Researcher: The target is a Mop domain-containing protein from a Gemmatimonadota bacterium.

Target sequence: MTPENLFRVDLPAGDGVKTVRVGSIALVVMTDRTGPAVVAVPPTDIFVSREPLPSSARNVFKGRVTGMAIEHRGAGVHVRADMGGVELVAAVTAEAAQDLALNPGGAVVFSFKATAVQVF

Starting nanobody, numbered sequentially along the chain: QVQLVESGGGLVQPGGSLRLSCAASGFTISNYRMGWYRQAPGKQRELVARFVSPTNIKYADSVKGRFTISGDNAKNTVYLQMNSLKPEDTAVYYCNAKSLIVSPSRPRPQYWGQGTQVTVSS

Modelled complex:
């Protein structure tokens, strides 16, 4: 079991919505936790689109597809993308990948809610 | 409020042409897979054409070469140009929109219009 989208971070003080740096990108996280932690974003909680979403998700990253793999233990396609030097993985259906014309080197937008970020 | 309004249906002789329009409000068509479906009496609804972009279009085999789907982002409208119409094309034609914002953990929002009747009869 190799978790996807796992990052070591240092959570700022305070409760609620926080911003934390992961390499060159900033994650928006909903947590009461402070200090060193591990954050994870489930690939199934990432929305994939070709253009930025209208405003509901606090985390919105533009990047390029670096790879795609069929997930034979689950449903769908794992799409890997480079988001300013940080790799994120999203899970989509084969129909959705075809509709979006996802290919390596192609532009893509990943979006997810602050509440989708898990804190350990 | 999301709305899809079809127009352009009617009665036409075999070999004739019609142009259907689907005007969308409440969303931007460029964020959706737009499509035309049809349903003849007593039959299941079937795909006619789907449009994502000028380079990502699908047609049912029965309409290839006769029908053309296109989108106009400025008017937020999708069209179906139907040429060389046959009696077999008689049906209610429905506009459909399915979100291009995707995740397998959540359903893609999908919307249907009320339909417009196309009747091809001599």
């Amino acid at each position: 079991m190799t978790p996807e989208n796992l990052f070591r971070v240092d959570l700022p003080a305070g409760d609620g919505v926080k911003t934390v740096r992961v390499g060159s990108i900033a994650l928006v996280v909903m947590t009461d936790r402070t200090g060193p932690a591990v954050v994870a974003v489930p690939p199934t909680d990432i929305f994939v689109s070709r253009e930025p979403l209208p405003s509901s998700a606090r985390n919105v990253f533009k990047g390029r597809v670096t790879g795609m793999a069929i997930e034979h233990r689950g449903a769908g396609v794992h799409v890997r993308a480079d988001m300013g030097g940080v790799e994120l993985v999203a899970a989509v259906t084969a129909e959705a990948a075809q509709d979006l014309a996802l290919n390596p080197g192609g532009a893509v937008v990943f979006s997810f809610k602050a509440t989708a970020v898990q804190v350990f | 409020q999301v709305q899809l309004v079809e127009s352009g249906g009617g009665l036409v002789q075999p070999g004739g042409s019609l142009r259907l329009s689907c005007a969308a409000s409440g969303f931007t068509i460029s964020n959706y897979r737009m499509g035309w479906y049809r349903q003849a009496p007593g039959k299941q609804r079937e795909l006619v054409a789907r449009f994502v972009s000028p380079t990502n279009i699908k047609y049912a085999d029965s309409v290839k070469g006769r029908f053309t789907i296109s989108g106009d982002n400025a008017k937020n409208t999708v069209y179906l140009q139907m040429n060389s119409l046959k009696p077999e094309d008689t049906a209610v034609y429905y506009c459909n929109a399915k979100s291009l914002i995707v995740s397998p953990s959540r359903p893609r929002p999908q919307y249907w219009g009320q339909g417009t009747q196309v009747t091809v009869s001599s």

Modeller: All the structures and binding effects here are computed predictions, and none is a measurement.

Researcher: The starting design is our first template. What happens with Asn31 to Thr, in the binder's CDR1?

Modeller: Predicted affinity is about the same, so the template keeps Asn31. Asparagine only grazes the target's Glu51, whereas threonine rests against its Leu53. Elsewhere, binder Arg108 gains contact with target Ala96, while binder Val102 and Arg106 lose their packing against target Val48 and Phe47, respectively. These gains and losses may cancel.

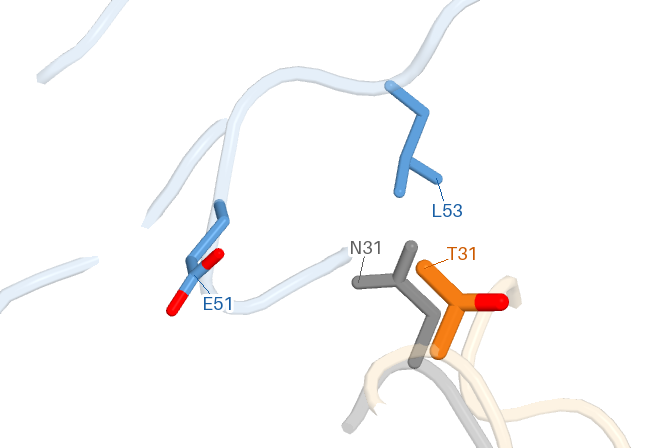
Asn31 to Thr beside target Glu51 and Leu53, with the old side chain in gray, the new one in orange and target residues in blue. Throughout, dashed lines are the polar contacts of just the one model drawn; only those that persist from model to model count as bonds in the text.

Researcher: What about Arg33 to Trp, also in CDR1?

Modeller: It comes out behind in the prediction. Arg33 forms salt bridges with Glu95 and Asp99 on a target helix and also lies against Asp99. With tryptophan, no reliable binding arrangement emerges. A bulky neutral ring is probably a poor substitute for a positive charge facing two carboxylates.

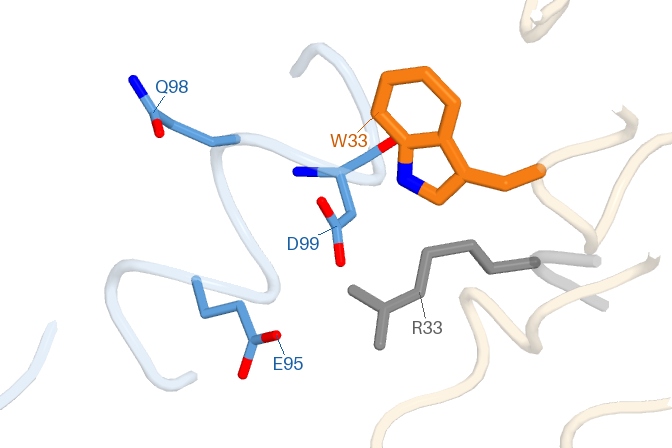
Arg33 to Trp, with target Glu95, Gln98 and Asp99.

Researcher: How does Val102 to Leu fare in the binder's CDR3?

Modeller: That design is predicted to bind more weakly. Val102 makes a backbone-to-backbone hydrogen bond with Val48 on a target strand, and its side chain nestles among target Val48, Val92 and Ala96. The leucine variant cannot be placed with confidence. Both residues are hydrophobic, so the site may prefer valine's shorter, beta-branched shape, which also suits an extended backbone.

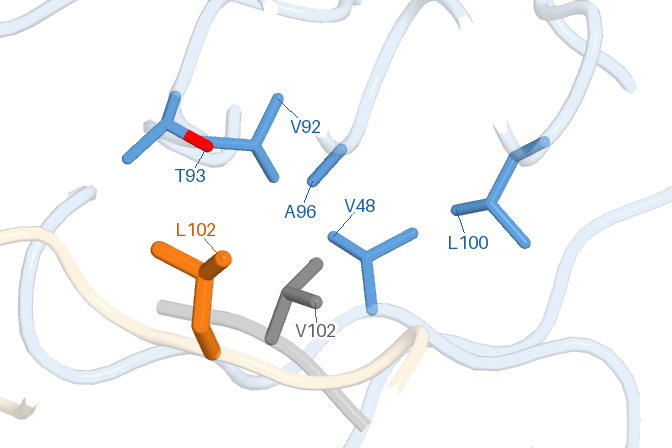
Val102 to Leu among target Val48, Val92, Thr93, Ala96 and Leu100.

Researcher: And Lys98 to Arg in the same loop?

Modeller: Predicted affinity falls. Lys98 forms a salt bridge with target Glu95, while the arginine variant's contacts are too uncertain to describe. Since the positive charge is retained, the length or shape of the side chain seems to matter too.

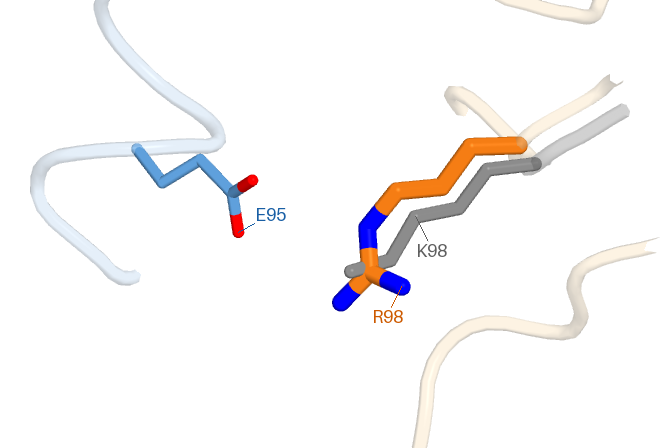
Lys98 to Arg beside target Glu95.

Researcher: What does Ser103 to Asn do in CDR3?

Modeller: The prediction is essentially level, and serine stays. Both residues lie against target Phe47, but asparagine lacks serine's hydrogen bond to the backbone of target Thr44. Binder Arg108 picks up target Ala96, while binder Val102 and Arg106 give up their packing with target Val48 and Phe47. The serine's hydrogen bond appears dispensable.

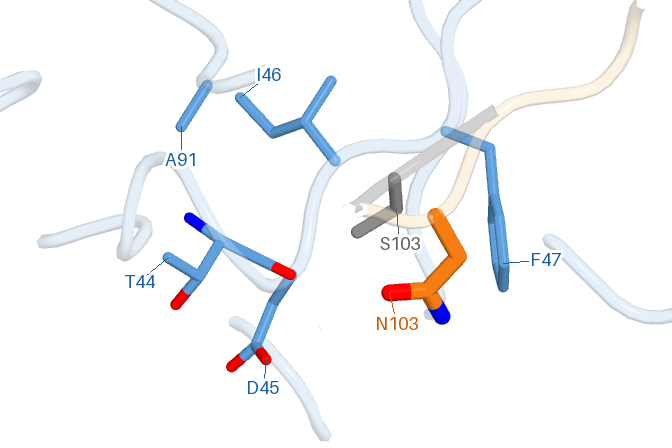
Ser103 to Asn near target Thr44, Asp45 and Phe47.

Researcher: In the binder's CDR2, what follows from Asn56 to Arg?

Modeller: The modelled interface deteriorates. Asn56 hydrogen-bonds to the backbone of target Asp99, and the arginine design has no dependable placement. A nearby acid might seem to invite a positive charge, but arginine may be too long to reproduce this close backbone contact.

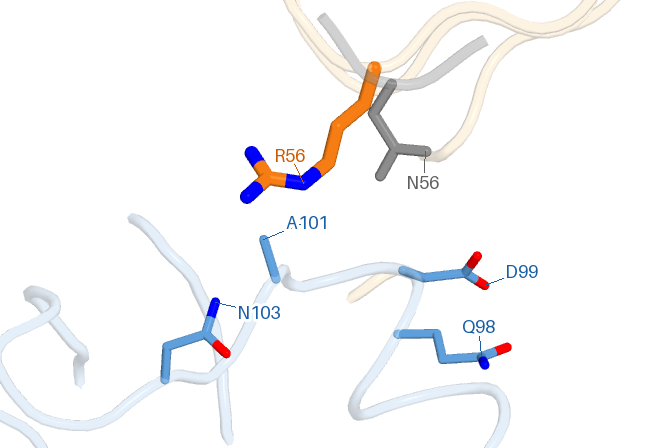
Asn56 to Arg, with target Gln98, Asp99, Ala101 and Asn103.

Researcher: What about Leu100 to Phe in the binder's CDR3?

Modeller: It is inferior by the score. The binder's leucine sits against Asp99 and the target's own Leu100, both in the helix. The phenylalanine complex is too uncertain to read, though a larger, rigid ring might fit that surface poorly.

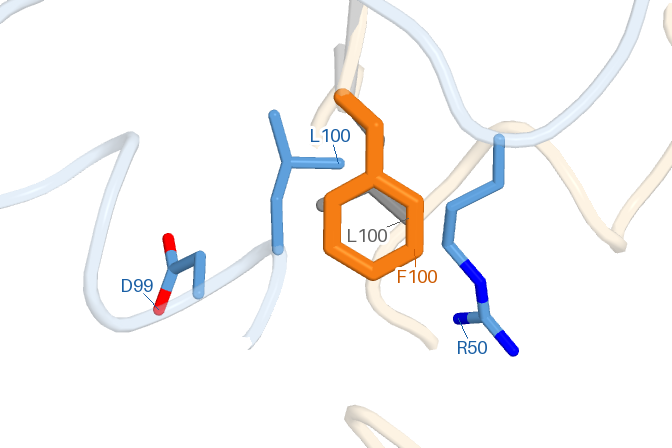
Binder Leu100 to Phe, with target Arg50, Asp99 and Leu100.

Researcher: And Leu100 to Val at that same binder position?

Modeller: This also comes out behind in the prediction, again without a trustworthy bound structure. Valine may be too short to reach target Asp99 and Leu100 as leucine does. With a larger and a smaller hydrophobic residue both losing, the likely requirement is leucine's particular shape.

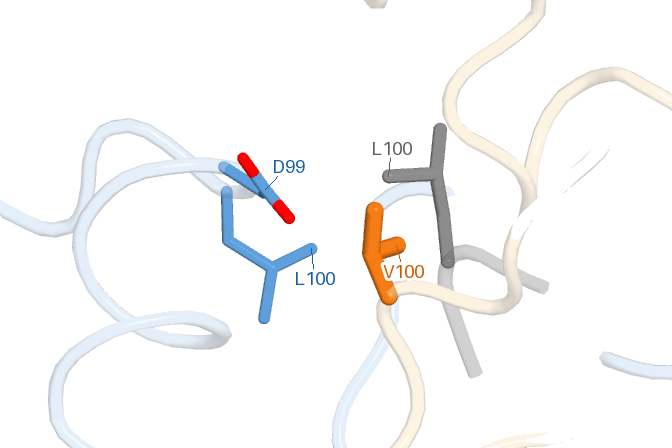
Binder Leu100 to Val beside target Asp99 and Leu100.

Researcher: How does the round with Val52 to Ala, in CDR2, turn out?

Modeller: Predicted affinity rises, and this design becomes the template. Valine only brushes target Asp99, whereas Ala52 makes a backbone-mediated hydrogen bond with target Arg50. A methyl side chain cannot form such a bond itself, so the reduced bulk probably lets the loop settle closer to the target.

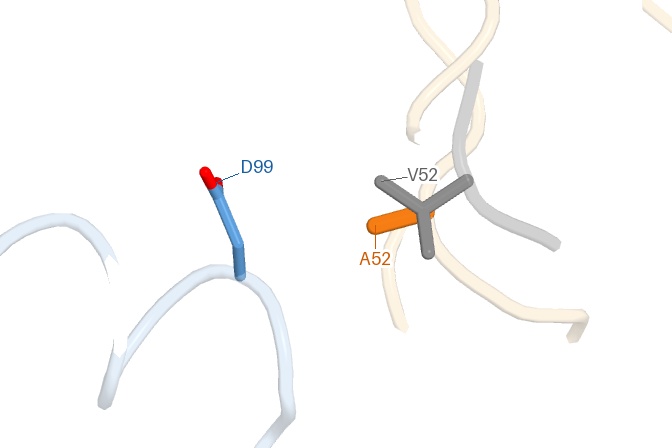
Val52 to Ala beside target Asp99.

Researcher: With Ala52 in place, what does Ser103 to Ala do in the binder?

Modeller: There is little change in predicted binding, so the mutation is not kept. Alanine preserves the contact with target Phe47 but has no hydroxyl to bond to the backbone of target Thr44. Binder Ile101 also loses contact with target Phe47 and Ser49. The contacts do not explain why these losses cost so little.

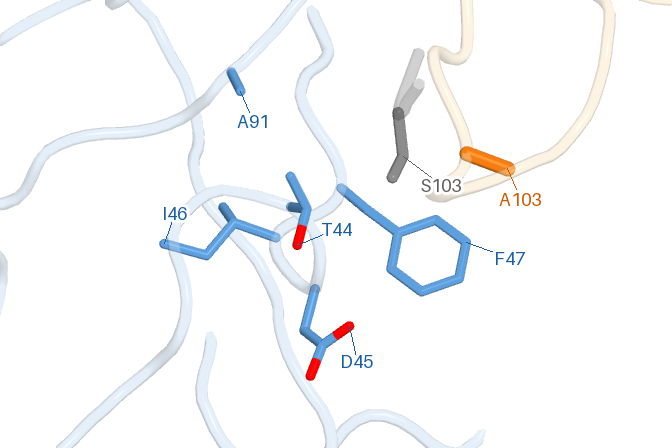
Ser103 to Ala near target Thr44, Phe47 and Ala91.

Researcher: What happens with Arg108 to Tyr in CDR3?

Modeller: The design is predicted to bind more weakly. In this template, Arg108 forms salt bridges with target Glu95 and Asp99 and leans on Ala96. Tyrosine meets target Phe47 instead. Binder Asn31 gains a hydrogen bond to the backbone of target Glu51, and binder Ile101 loses target Ser49. The new contacts apparently cannot repay the lost charge pairing.

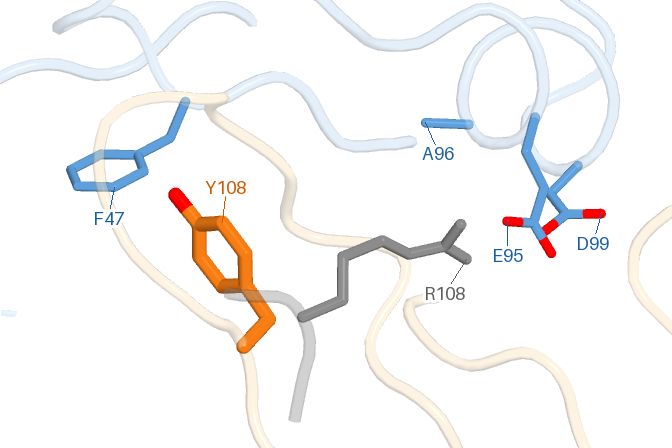
Arg108 to Tyr, with target Phe47, Glu95, Ala96 and Asp99.

Researcher: And Gln110 to Asp, further along that loop?

Modeller: The modelled interface gets worse. Neither residue has a persistent contact with the target, so direct contacts do not explain it. Elsewhere, binder Asn56 loses its hydrogen bond to the backbone of target Asp99, which suggests an indirect effect on how the binder sits.

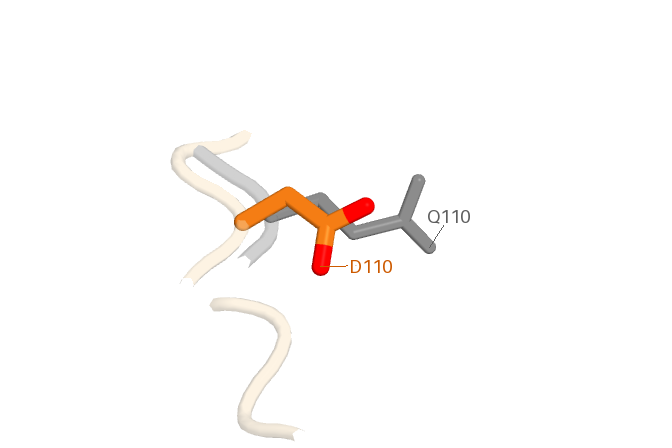
Gln110 to Asp, with no target residue close enough to be drawn.

Researcher: How does Asn56 to Arg behave now that the template carries Ala52?

Modeller: It falls behind in the prediction again. Binder Asn56 now hydrogen-bonds to the backbones of both Gln98 and Asp99 on the target, and arginine once more leaves the complex uncertain. Losing in both backgrounds supports the idea that a short amide fits this spot better.

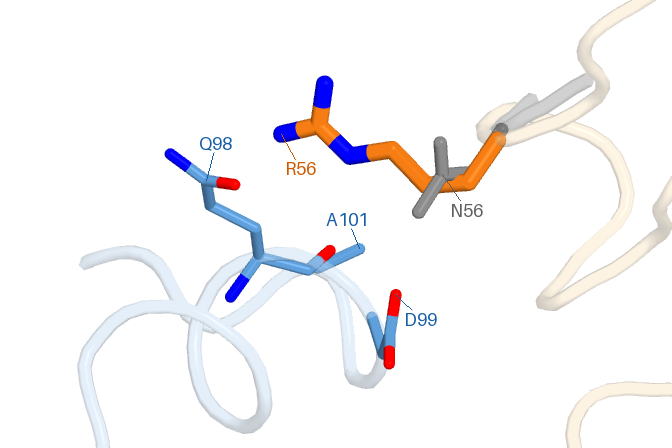
Asn56 to Arg near target Gln98, Asp99 and Ala101.

Researcher: And the binder's Lys98 to Arg on this template?

Modeller: Predicted affinity drops. This time arginine can be placed, and it keeps lysine's salt bridge with target Glu95, but binder Ile101 loses contact with target Ser49. The larger guanidinium group may nudge CDR3, although the contacts do not establish that.

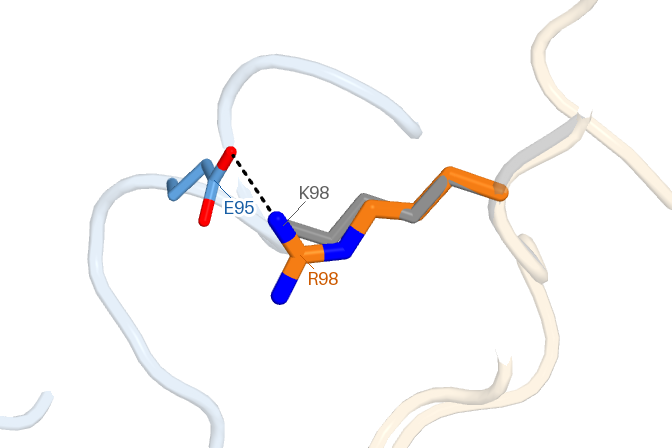
Lys98 to Arg, with target Glu95.

Researcher: What comes of Pro104 to Arg in CDR3?

Modeller: It is predicted to bind far more tightly and becomes the new template. Proline rests against target Thr44, Ala91 and Val92. Arginine still touches Thr44 and Ala91, and adds a salt bridge with target Glu71 and a backbone-to-backbone hydrogen bond with Ala91. Next door, binder Ser105 gains a backbone-to-backbone bond with target Thr44 and a hydrogen bond to Asp45, while binder Ser103 loses its bond to Thr44.

Two effects plausibly combine. The long positive side chain reaches another acid, and replacing proline supplies a backbone NH while freeing the loop to pair with the target. This round cannot separate them.

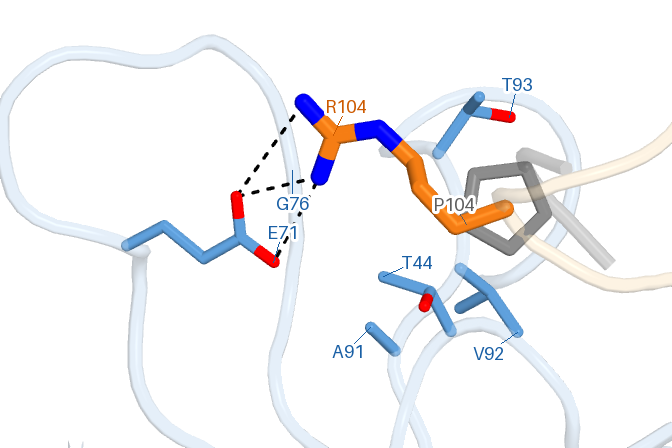
Pro104 to Arg among target Thr44, Glu71, Ala91 and Val92.

Researcher: With Arg104 beside it, what does Ser103 to Ala do?

Modeller: Now it comes out ahead in the prediction, and Ala103 joins the template. Both residues contact target Phe47. Binder Arg104 gains a backbone-to-backbone hydrogen bond with target Thr44, and binder Arg106 no longer sits near the like charge of target Lys113.

The same mutation is neutral on the earlier template, where serine has a hydrogen bond to give up. Here that bond is already gone, so alanine probably sacrifices little and suits the aromatic neighbour. A mutation's value can depend on the residues around it.

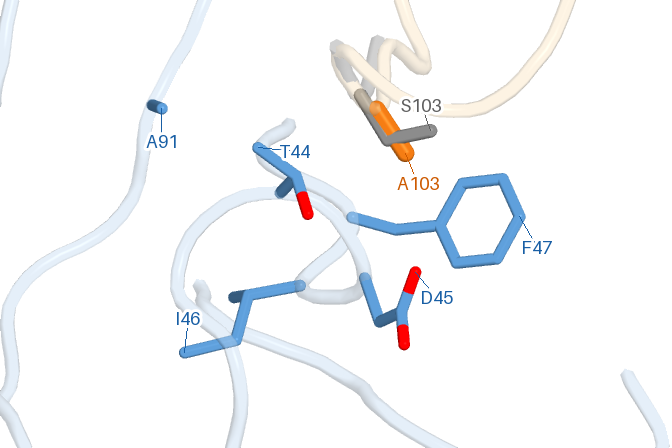
Ser103 to Ala, with target Thr44, Asp45, Ile46 and Phe47.

Researcher: What about Arg108 to Asn in the binder?

Modeller: Predicted affinity falls sharply. Arginine's salt bridges with target Glu95 and Asp99 disappear, along with its packing against Ala96, and asparagine finds no lasting partner. It is presumably too short to reach the helix, and like tyrosine it offers those acids no positive charge.

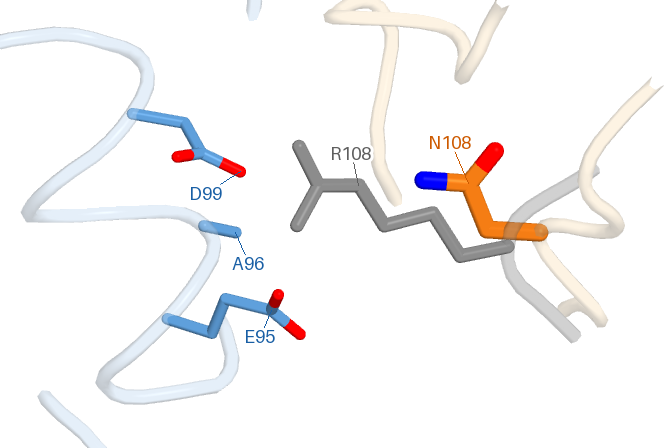
Arg108 to Asn beside target Glu95, Ala96 and Asp99.

Researcher: How does Asn56 to Asp fare in CDR2?

Modeller: The modelled interface deteriorates, so Asn56 stays. Its hydrogen bonds to the backbones of target Gln98 and Asp99 give way to a negative charge close to Asp99. Aspartate is nearly the same size, which points to charge repulsion and the loss of the amide's hydrogen-bond donor as likely causes.

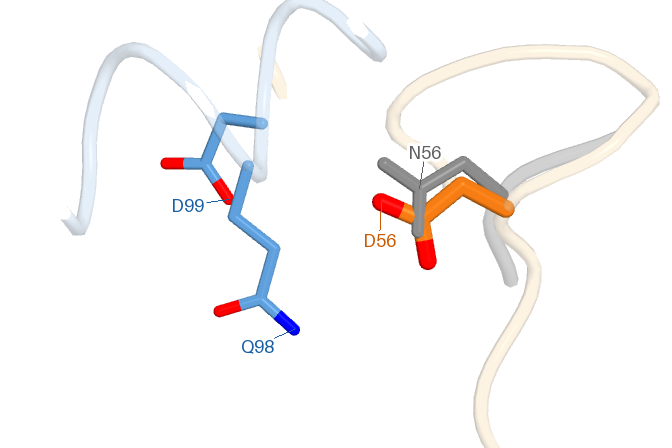
Asn56 to Asp beside target Gln98 and Asp99.

Researcher: Which design is best overall?

Modeller: The one carrying Val52 to Ala, Pro104 to Arg and Ser103 to Ala. It is predicted to bind far more tightly than the starting nanobody, and its interface is modelled with confidence.

Final sequence: QVQLVESGGGLVQPGGSLRLSCAASGFTISNYRMGWYRQAPGKQRELVARFASPTNIKYADSVKGRFTISGDNAKNTVYLQMNSLKPEDTAVYYCNAKSLIVARSRPRPQYWGQGTQVTVSS

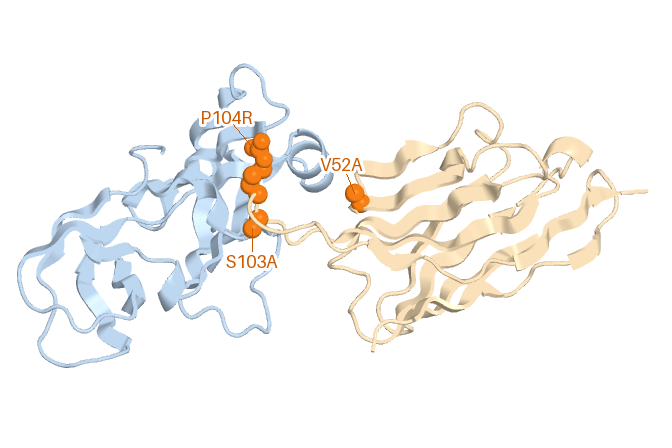
The whole final complex, with the target in pale blue, the binder in pale orange and the side chains that differ from the start as orange spheres.

Researcher: So what does this target want from a binder?

Modeller: The predictions favor positive side chains facing its acids. Binder Arg33 and Arg108 pair with target Glu95 and Asp99, binder Lys98 with Glu95, and binder Arg104 with Glu71. They also favor a CDR3 that pairs backbone to backbone, through binder residues 102, 104 and 105, with target Val48, Ala91 and Thr44.

Around those bonds, closely fitted side chains do best. In the binder, that means leucine at 100 against the helix, valine at 102 against target Val92 and Ala96, alanine at 52, and alanine at 103 once Arg104 is present. Binder Ile101 covers target Phe47, Ser49 and Leu53, though no round varies it. Binder position 56 is best served by a short, neutral hydrogen-bond donor.

The predictions argue against removing the binder's charges at 33 or 108, swapping lysine for arginine at 98, resizing 100, enlarging 102, keeping proline at 104, placing arginine at 56, or introducing aspartate at 56 or 110.